Q: The target is Cofilin 1 (non-muscle), like, from Perciformes: MFLTIFNKMKVVKSDTAEQDRIRLVIFHIDGDIKVKKLFLQKDLEGKGDIFKYLQSLLVSTECSYILYDCHFETKESSRKEELVYMMWAPETAQIKSRMNYASSNSAMELTLISSTGVKHKLQINDMTDIDRLEFTKRLGDVIKLEGYSV
The starting nanobody, numbered sequentially, is: QVQLQESGGGLVQAGDSLRLSCAASGRTSSDMTMGWFRQAPGKEREFVAASGYRTSYADSVKGRFTISRNNAKNTVYLQMNSLKPEDTAVYYCVATNIEGSSLDEVLDLADYWGQGTQVTVSS

Co-folded model of the target and the binder:
Amino acid sequence: MFLTIFNKMKVVKSDTAEQDRIRLVIFHIDGDIKVKKLFLQKDLEGKGDIFKYLQSLLVSTECSYILYDCHFETKESSRKEELVYMMWAPETAQIKSRMNYASSNSAMELTLISSTGVKHKLQINDMTDIDRLEFTKRLGDVIKLEGYSV
Amino acid sequence: QVQLQESGGGLVQAGDSLRLSCAASGRTSSDMTMGWFRQAPGKEREFVAASGYRTSYADSVKGRFTISRNNAKNTVYLQMNSLKPEDTAVYYCVATNIEGSSLDEVLDLADYWGQGTQVTVSS
Repeated sequence: MFLTIFNKMKVVKSDTAEQDRIRLVIFHIDGDIKVKKLFLQKDLEGKGDIFKYLQSLLVSTECSYILYDCHFETKESSRKEELVYMMWAPETAQIKSRMNYASSNSAMELTLISSTGVKHKLQINDMTDIDRLEFTKRLGDVIKLEGYSV
Repeated sequence: QVQLQESGGGLVQAGDSLRLSCAASGRTSSDMTMGWFRQAPGKEREFVAASGYRTSYADSVKGRFTISRNNAKNTVYLQMNSLKPEDTAVYYCVATNIEGSSLDEVLDLADYWGQGTQVTVSS
């Protein structure tokens, strides 16, 4: 399932209408790694700042994996689109869950490393790890994230 | 796990109606998105209808097909009116706990699929 979604986000973009592009996917472990939430561009219309919306989806007691088609601007380029993979493993989640997600993450990163589509891999353990300023530092010289000034 | 069992398929003539049923059992929830895909011989699966936070239909069936749901029985129904030979396919019940607004997309990624029921519409 994860590789299927990754390939849809990487490959289908060339043929897919902008509104139908997958922008954000939340995965969880339920036996296997499964999709929990799926957002197309059109699903995010009206949500305002997509990055802020992503932050609101992080549950302090639950681990997850995130694939995020991150759109941003730099001084050099008015349009950057980069895939970001994140493991959300908050310190307030159960220890067994954090260990299970961490051990499964190594296998997922190897799969993503074998692909040229994922630009960034992050582990986040609390909201300070995904603060807007900290997140944009990992992308480079960002002036706007999801259309909003940094 | 969720198990899905379709029923109600068969052979009918063009212009007839048919009602499909799909009963869900196991770890079900009234919040699950349920719906129908179909696959004609030699073609890719296509979305037909969904019942979730709202109902959604493929353009090819709008006005002819109606999806409905009995949450107490964890059962979804597809009422198919004014059937055409082009509606001939195996109809699959699908269900997912994936949250999302685009019901056709979340059902396309569904973890739970029925075995399918054949609908044949003769001219």

A: All structures and outcomes here are computed rather than measured, with changes in binding judged from each variant's predicted interface.

Q: What do Asp108Asn and Leu109Pro do together in the binder's CDR3 loop?

A: Asp108 forms a salt bridge with target Lys8, and Leu109 nestles against target Met1, Ile5 and Leu38. The mutant ranks worse, with no reliable placement on the target. Proline may distort the loop, but neither edit is isolated.

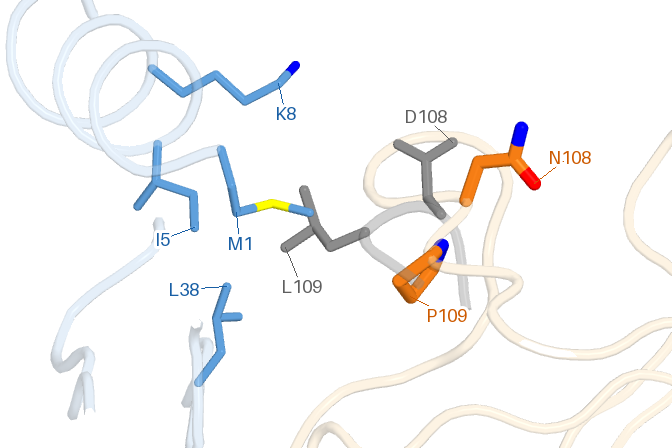
Leu109Pro and Asp108Asn near target Met1, Ile5, Lys8 and Leu38, with old side chains gray, new ones orange and target residues blue. Each close-up shows one of several predicted models, with close polar atoms joined by dashes; the text counts only contacts that most of the models share.

Q: What about Ser101Asn with Asp111Glu?

A: These CDR3 residues touch target Asp43 and Lys34, respectively. The pair ranks better and becomes the running best. Asn101 only grazes Asp43 and Glu111 has no lasting contact, so the gain is unexplained.

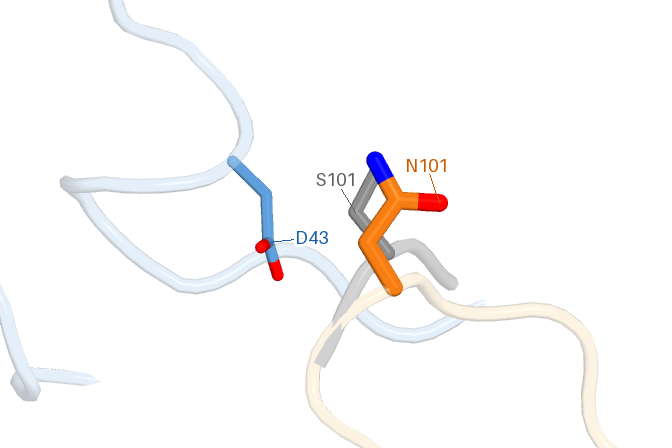
Ser101Asn beside target Asp43.

Q: And Tyr112Leu?

A: Tyr112, at the end of CDR3, just brushes target Lys34. This mutant is a poorer predicted binder. Leu112 makes no consistent contact; binder Glu111 reaches target Met1, while binder Glu105 loses a salt bridge with target Lys8. The effect may be indirect.

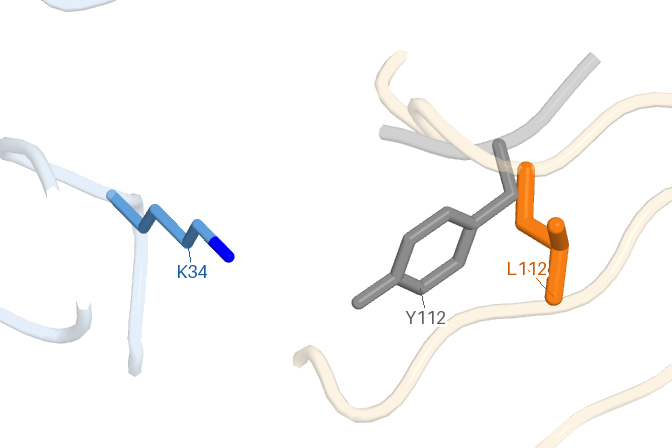
Tyr112Leu beside target Lys34.

Q: How does Glu105Ile fare?

A: Glu105, midway along CDR3, pairs with target Lys8 and rests against target Leu40. The mutant ranks far worse. Ile105 touches target Asp20 and Leu40, but binder Ser102 loses its contacts with Leu40 and Asp43, and binder Leu109 leaves Leu38. A branched side chain may push the loop out of position.

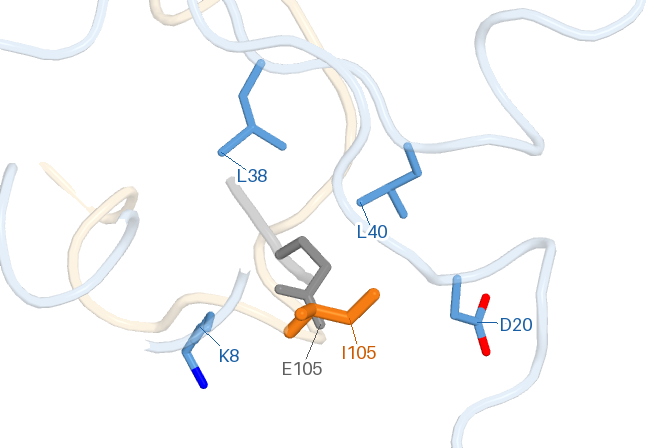
Glu105Ile among target Lys8, Asp20, Leu38 and Leu40.

Q: What happens with Asn101Ile?

A: Asn101 has only slight contact with target Asp43. The ranking is about the same, so Asn101 stays. Ile101 leans on Asp43 and binder Ser102 gains a backbone hydrogen bond to it, perhaps offset by the loss of binder Glu105's salt bridge.

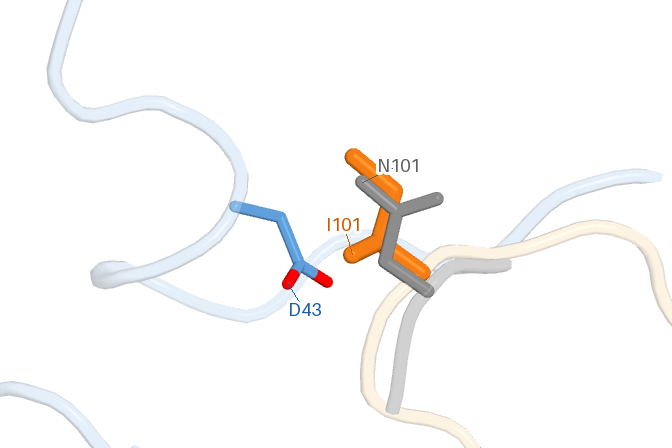
Asn101Ile beside target Asp43.

Q: And Asn101Pro?

A: Replacing that same lightly engaged asparagine gives a better predicted binder, the new running best. Pro101 sits against target Phe39 and Asp43, although binder Asp108 loses its bridge to Lys8 and binder Leu109 its contact with Leu38. The ring probably suits the aromatic Phe39 and may stiffen the loop.

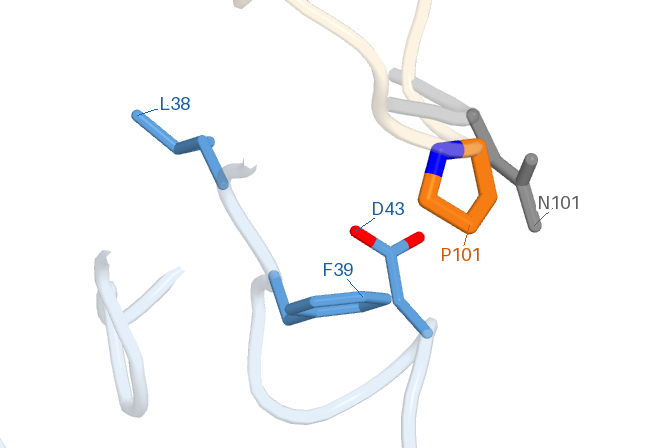
Asn101Pro near target Leu38, Phe39 and Asp43.

Q: What does Gly100Leu do?

A: Gly100 in CDR3 skims target Leu38. The mutant ranks far worse, and its position on the target becomes uncertain. Neighboring binder Glu99 makes backbone hydrogen bonds with a target strand, and that close approach may need glycine's small size or flexibility.

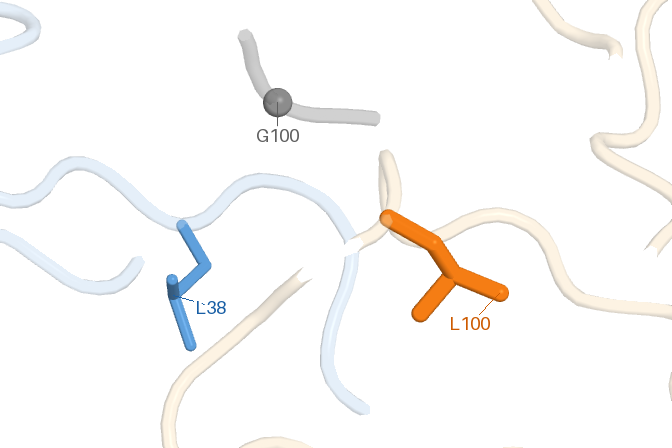
Gly100Leu, laid onto the earlier design's pose, beside target Leu38.

Q: How about Pro101Lys with Glu105Gln?

A: Pro101 contacts target Phe39 and Asp43; Glu105 bridges to Lys8 and touches Leu38 and Leu40. The mutant ranks about level with the running best and is not kept. Gln105 retains Leu40 and hydrogen-bonds to target Lys42, while Lys101 nears the like-charged target Lys47. Binder Arg54 pairs with Asp43 but also approaches Lys42, and binder Ile98 gains target Lys37. Attractions and repulsions may cancel.

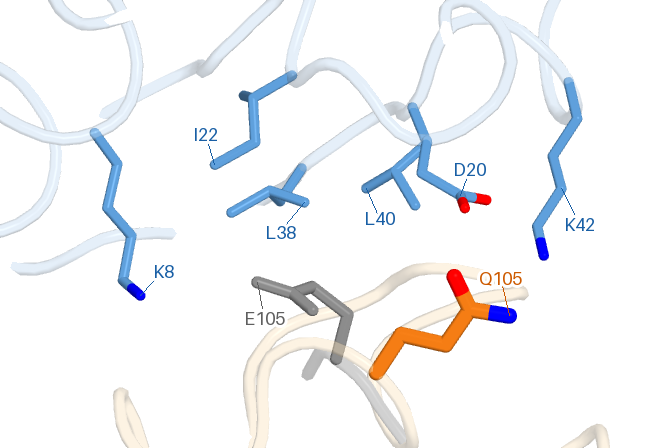
Glu105Gln among target Lys8, Asp20, Ile22, Leu38, Leu40 and Lys42.

Q: What comes of Ser102Asp?

A: Ser102 in CDR3 lies against target Leu40 and hydrogen-bonds to target Asp43. The mutant is a far poorer predicted binder, without a dependable docking arrangement. Aspartate removes the hydroxyl donor and would plausibly repel Asp43.

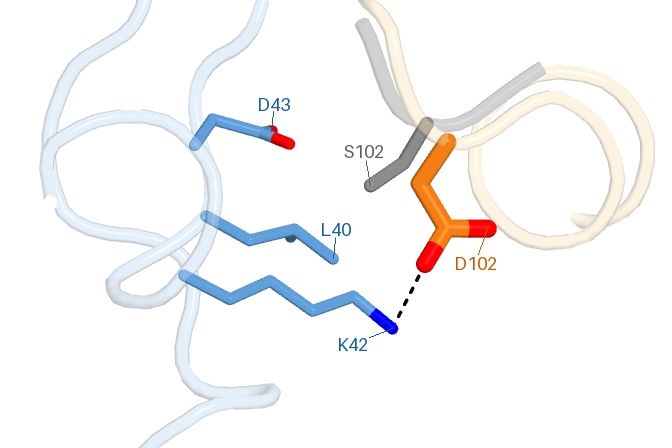
Ser102Asp near target Leu40, Lys42 and Asp43.

Q: And Asp108Lys?

A: By now Asp108 only grazes target Lys8. Reversing its charge leaves the ranking essentially unchanged, and Asp108 stays. Lys108 finds no regular partner, suggesting this position contributes little.

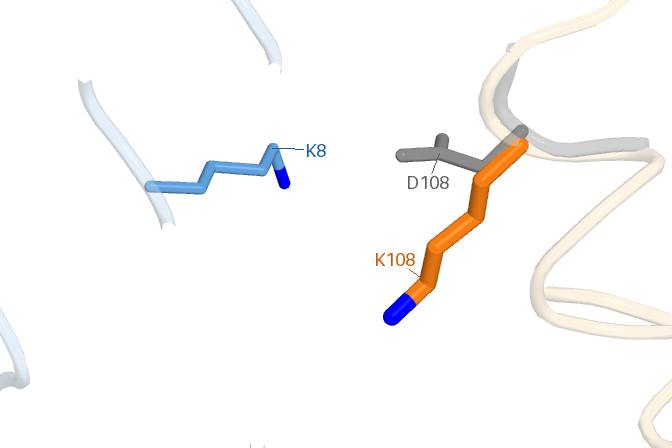
Asp108Lys beside target Lys8.

Q: What about Ser102Met?

A: This gives up the serine that touches target Leu40 and bonds to Asp43. The mutant ranks far worse and cannot be placed with confidence. Methionine is uncharged, so the likelier trouble is its bulk or the missing hydrogen bond.

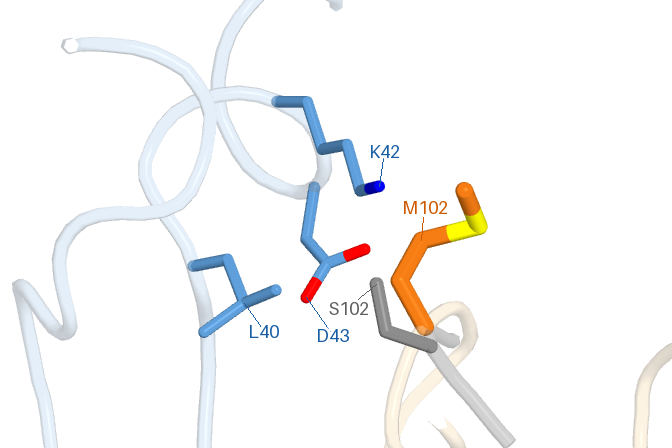
Ser102Met near target Leu40, Lys42 and Asp43.

Q: How does Tyr112Phe compare?

A: Tyr112 makes only glancing contact with target Lys34. The mutant ranks much the same and is set aside. Phe112 has no persistent target contact, and the hydroxyl appears dispensable.

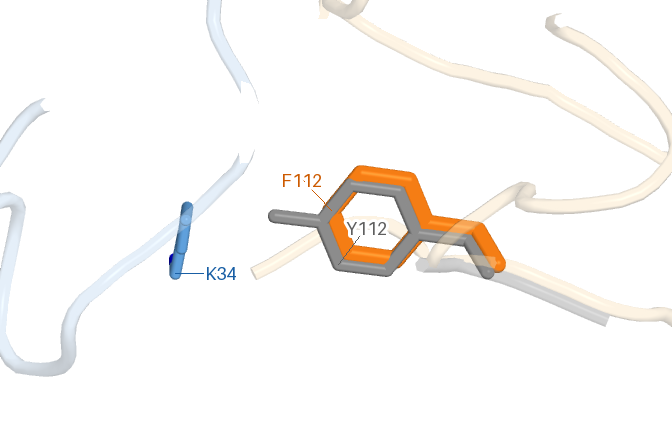
Tyr112Phe beside target Lys34.

Q: And Tyr112Asp?

A: Swapping that tyrosine at the edge of target Lys34 for an acid makes little difference to the ranking, so Tyr112 remains. Asp112 forms no stable contact either. The ring seems unnecessary too, which leaves leucine's poorer showing unexplained.

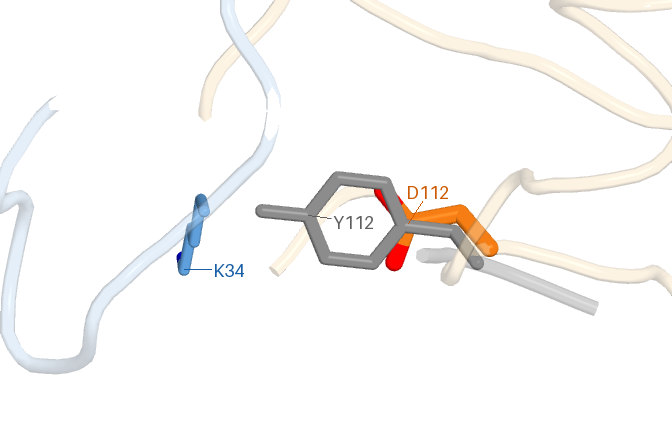
Tyr112Asp beside target Lys34.

Q: What does Ser102Phe do?

A: The edit again replaces the serine that meets target Leu40 and Asp43. The result is a far poorer predicted binder with no trustworthy placement. Aspartate, methionine and phenylalanine are all larger than serine and lack its hydroxyl, so size, hydrogen bonding or both may matter.

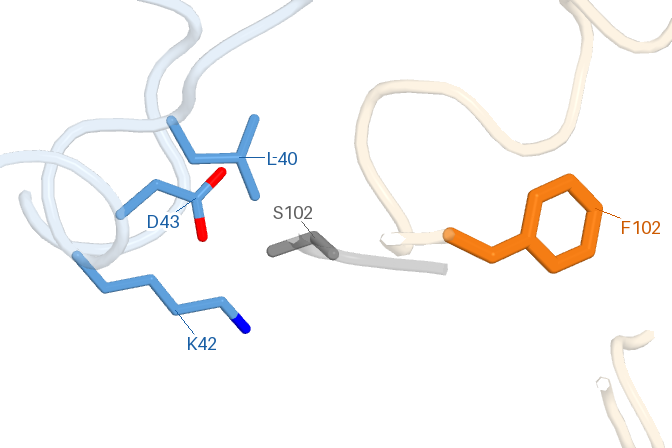
Ser102Phe, laid onto the earlier design's pose, near target Leu40, Lys42 and Asp43.

Q: What about Glu105Ala?

A: Glu105 holds its salt bridge with target Lys8 and touches Leu38 and Leu40. The mutant ranks better and becomes the running best. Ala105 keeps Leu40, and binder Val106 gains contact with Leu38. The bridge is apparently expendable, and a methyl group may let the loop settle onto these leucines where the bulkier isoleucine does not.

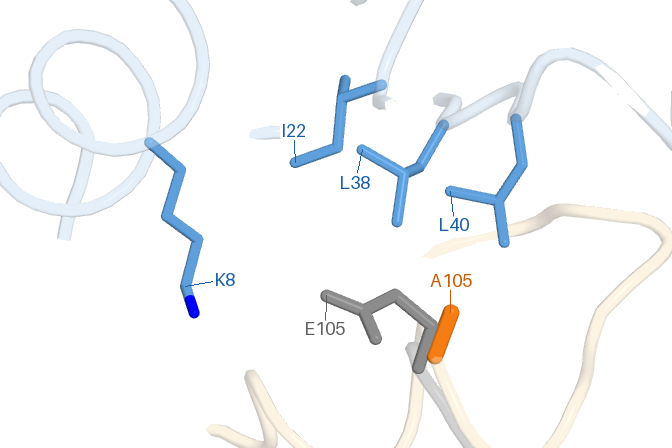
Glu105Ala among target Lys8, Ile22, Leu38 and Leu40.

Q: How does Ile98Arg fare?

A: Ile98, early in CDR3, rests on Val35 in a target strand. This mutant ranks far worse, with no well-defined placement. A long, charged side chain probably fits poorly against that nonpolar spot, which is flanked by lysines in the sequence.

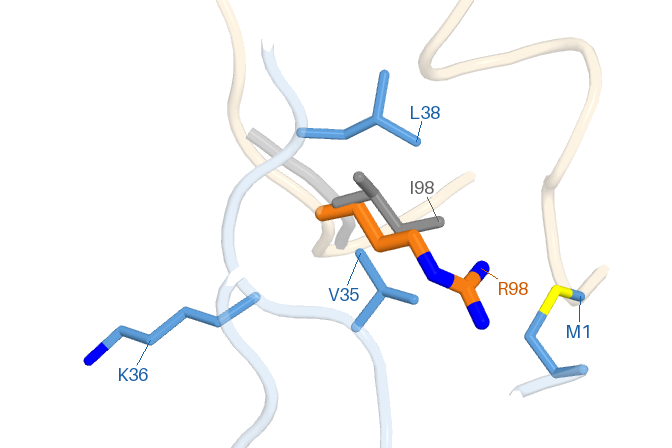
Ile98Arg near target Met1, Val35, Lys36 and Leu38.

Q: And Leu109Glu?

A: Leu109 covers target Met1, Ile5 and Leu38. The ranking holds roughly steady, and the edit is not carried forward. Glu109 keeps Ile5, and both it and binder Asp108 form salt bridges with target Lys8, while binder Val106 loses Leu38. Charge pairing seems to compensate for lost nonpolar contact.

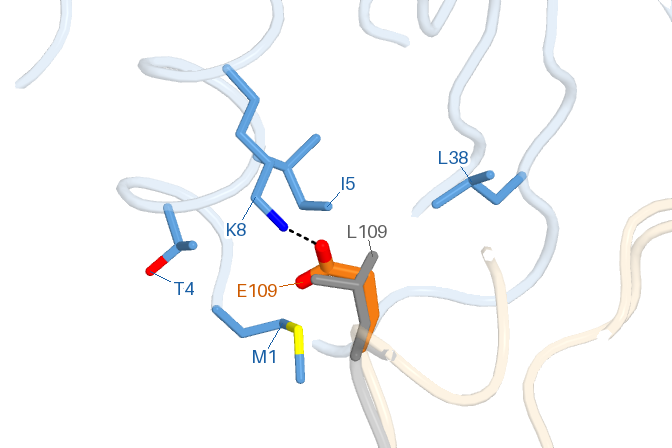
Leu109Glu among target Met1, Thr4, Ile5, Lys8 and Leu38.

Q: Which design is best overall?

A: The one carrying Ser101Pro (by way of asparagine), Glu105Ala and Asp111Glu. It ranks far better than the start, and its predicted interface is confident: QVQLQESGGGLVQAGDSLRLSCAASGRTSSDMTMGWFRQAPGKEREFVAASGYRTSYADSVKGRFTISRNNAKNTVYLQMNSLKPEDTAVYYCVATNIEGPSLDAVLDLAEYWGQGTQVTVSS

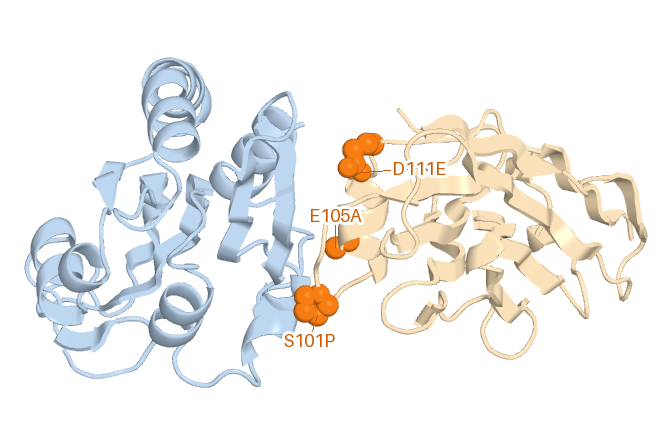
The final complex, target pale blue and binder pale orange, with side chains that differ from the start as orange spheres.

Q: What does this target want from a binder?

A: The predictions favor a CDR3 lying closely along the target's strand residues Val35 to Leu40. Binder Glu99 makes backbone hydrogen bonds with target Lys36 and Leu38 and touches Lys37. Around it, they favor nonpolar Ile98 on Val35, glycine at 100, proline at 101 against Phe39 and Asp43, and a small hydrogen-bond donor, Ser102, at Leu40 and Asp43.

Further along, compact Ala105 and Val106 cover target Leu40 and Leu38. Binder position 109 accepts either leucine against Met1, Ile5 and Leu38 or glutamate paired with Lys8. Salt bridges to Lys8 look optional, and binder positions 108 and 112 offer no gain among the residues tried.

The predictions argue against arginine at binder position 98, bulk at 100, larger or acidic residues at 102, isoleucine at 105, leucine at 112, and combining Asn108 with Pro109.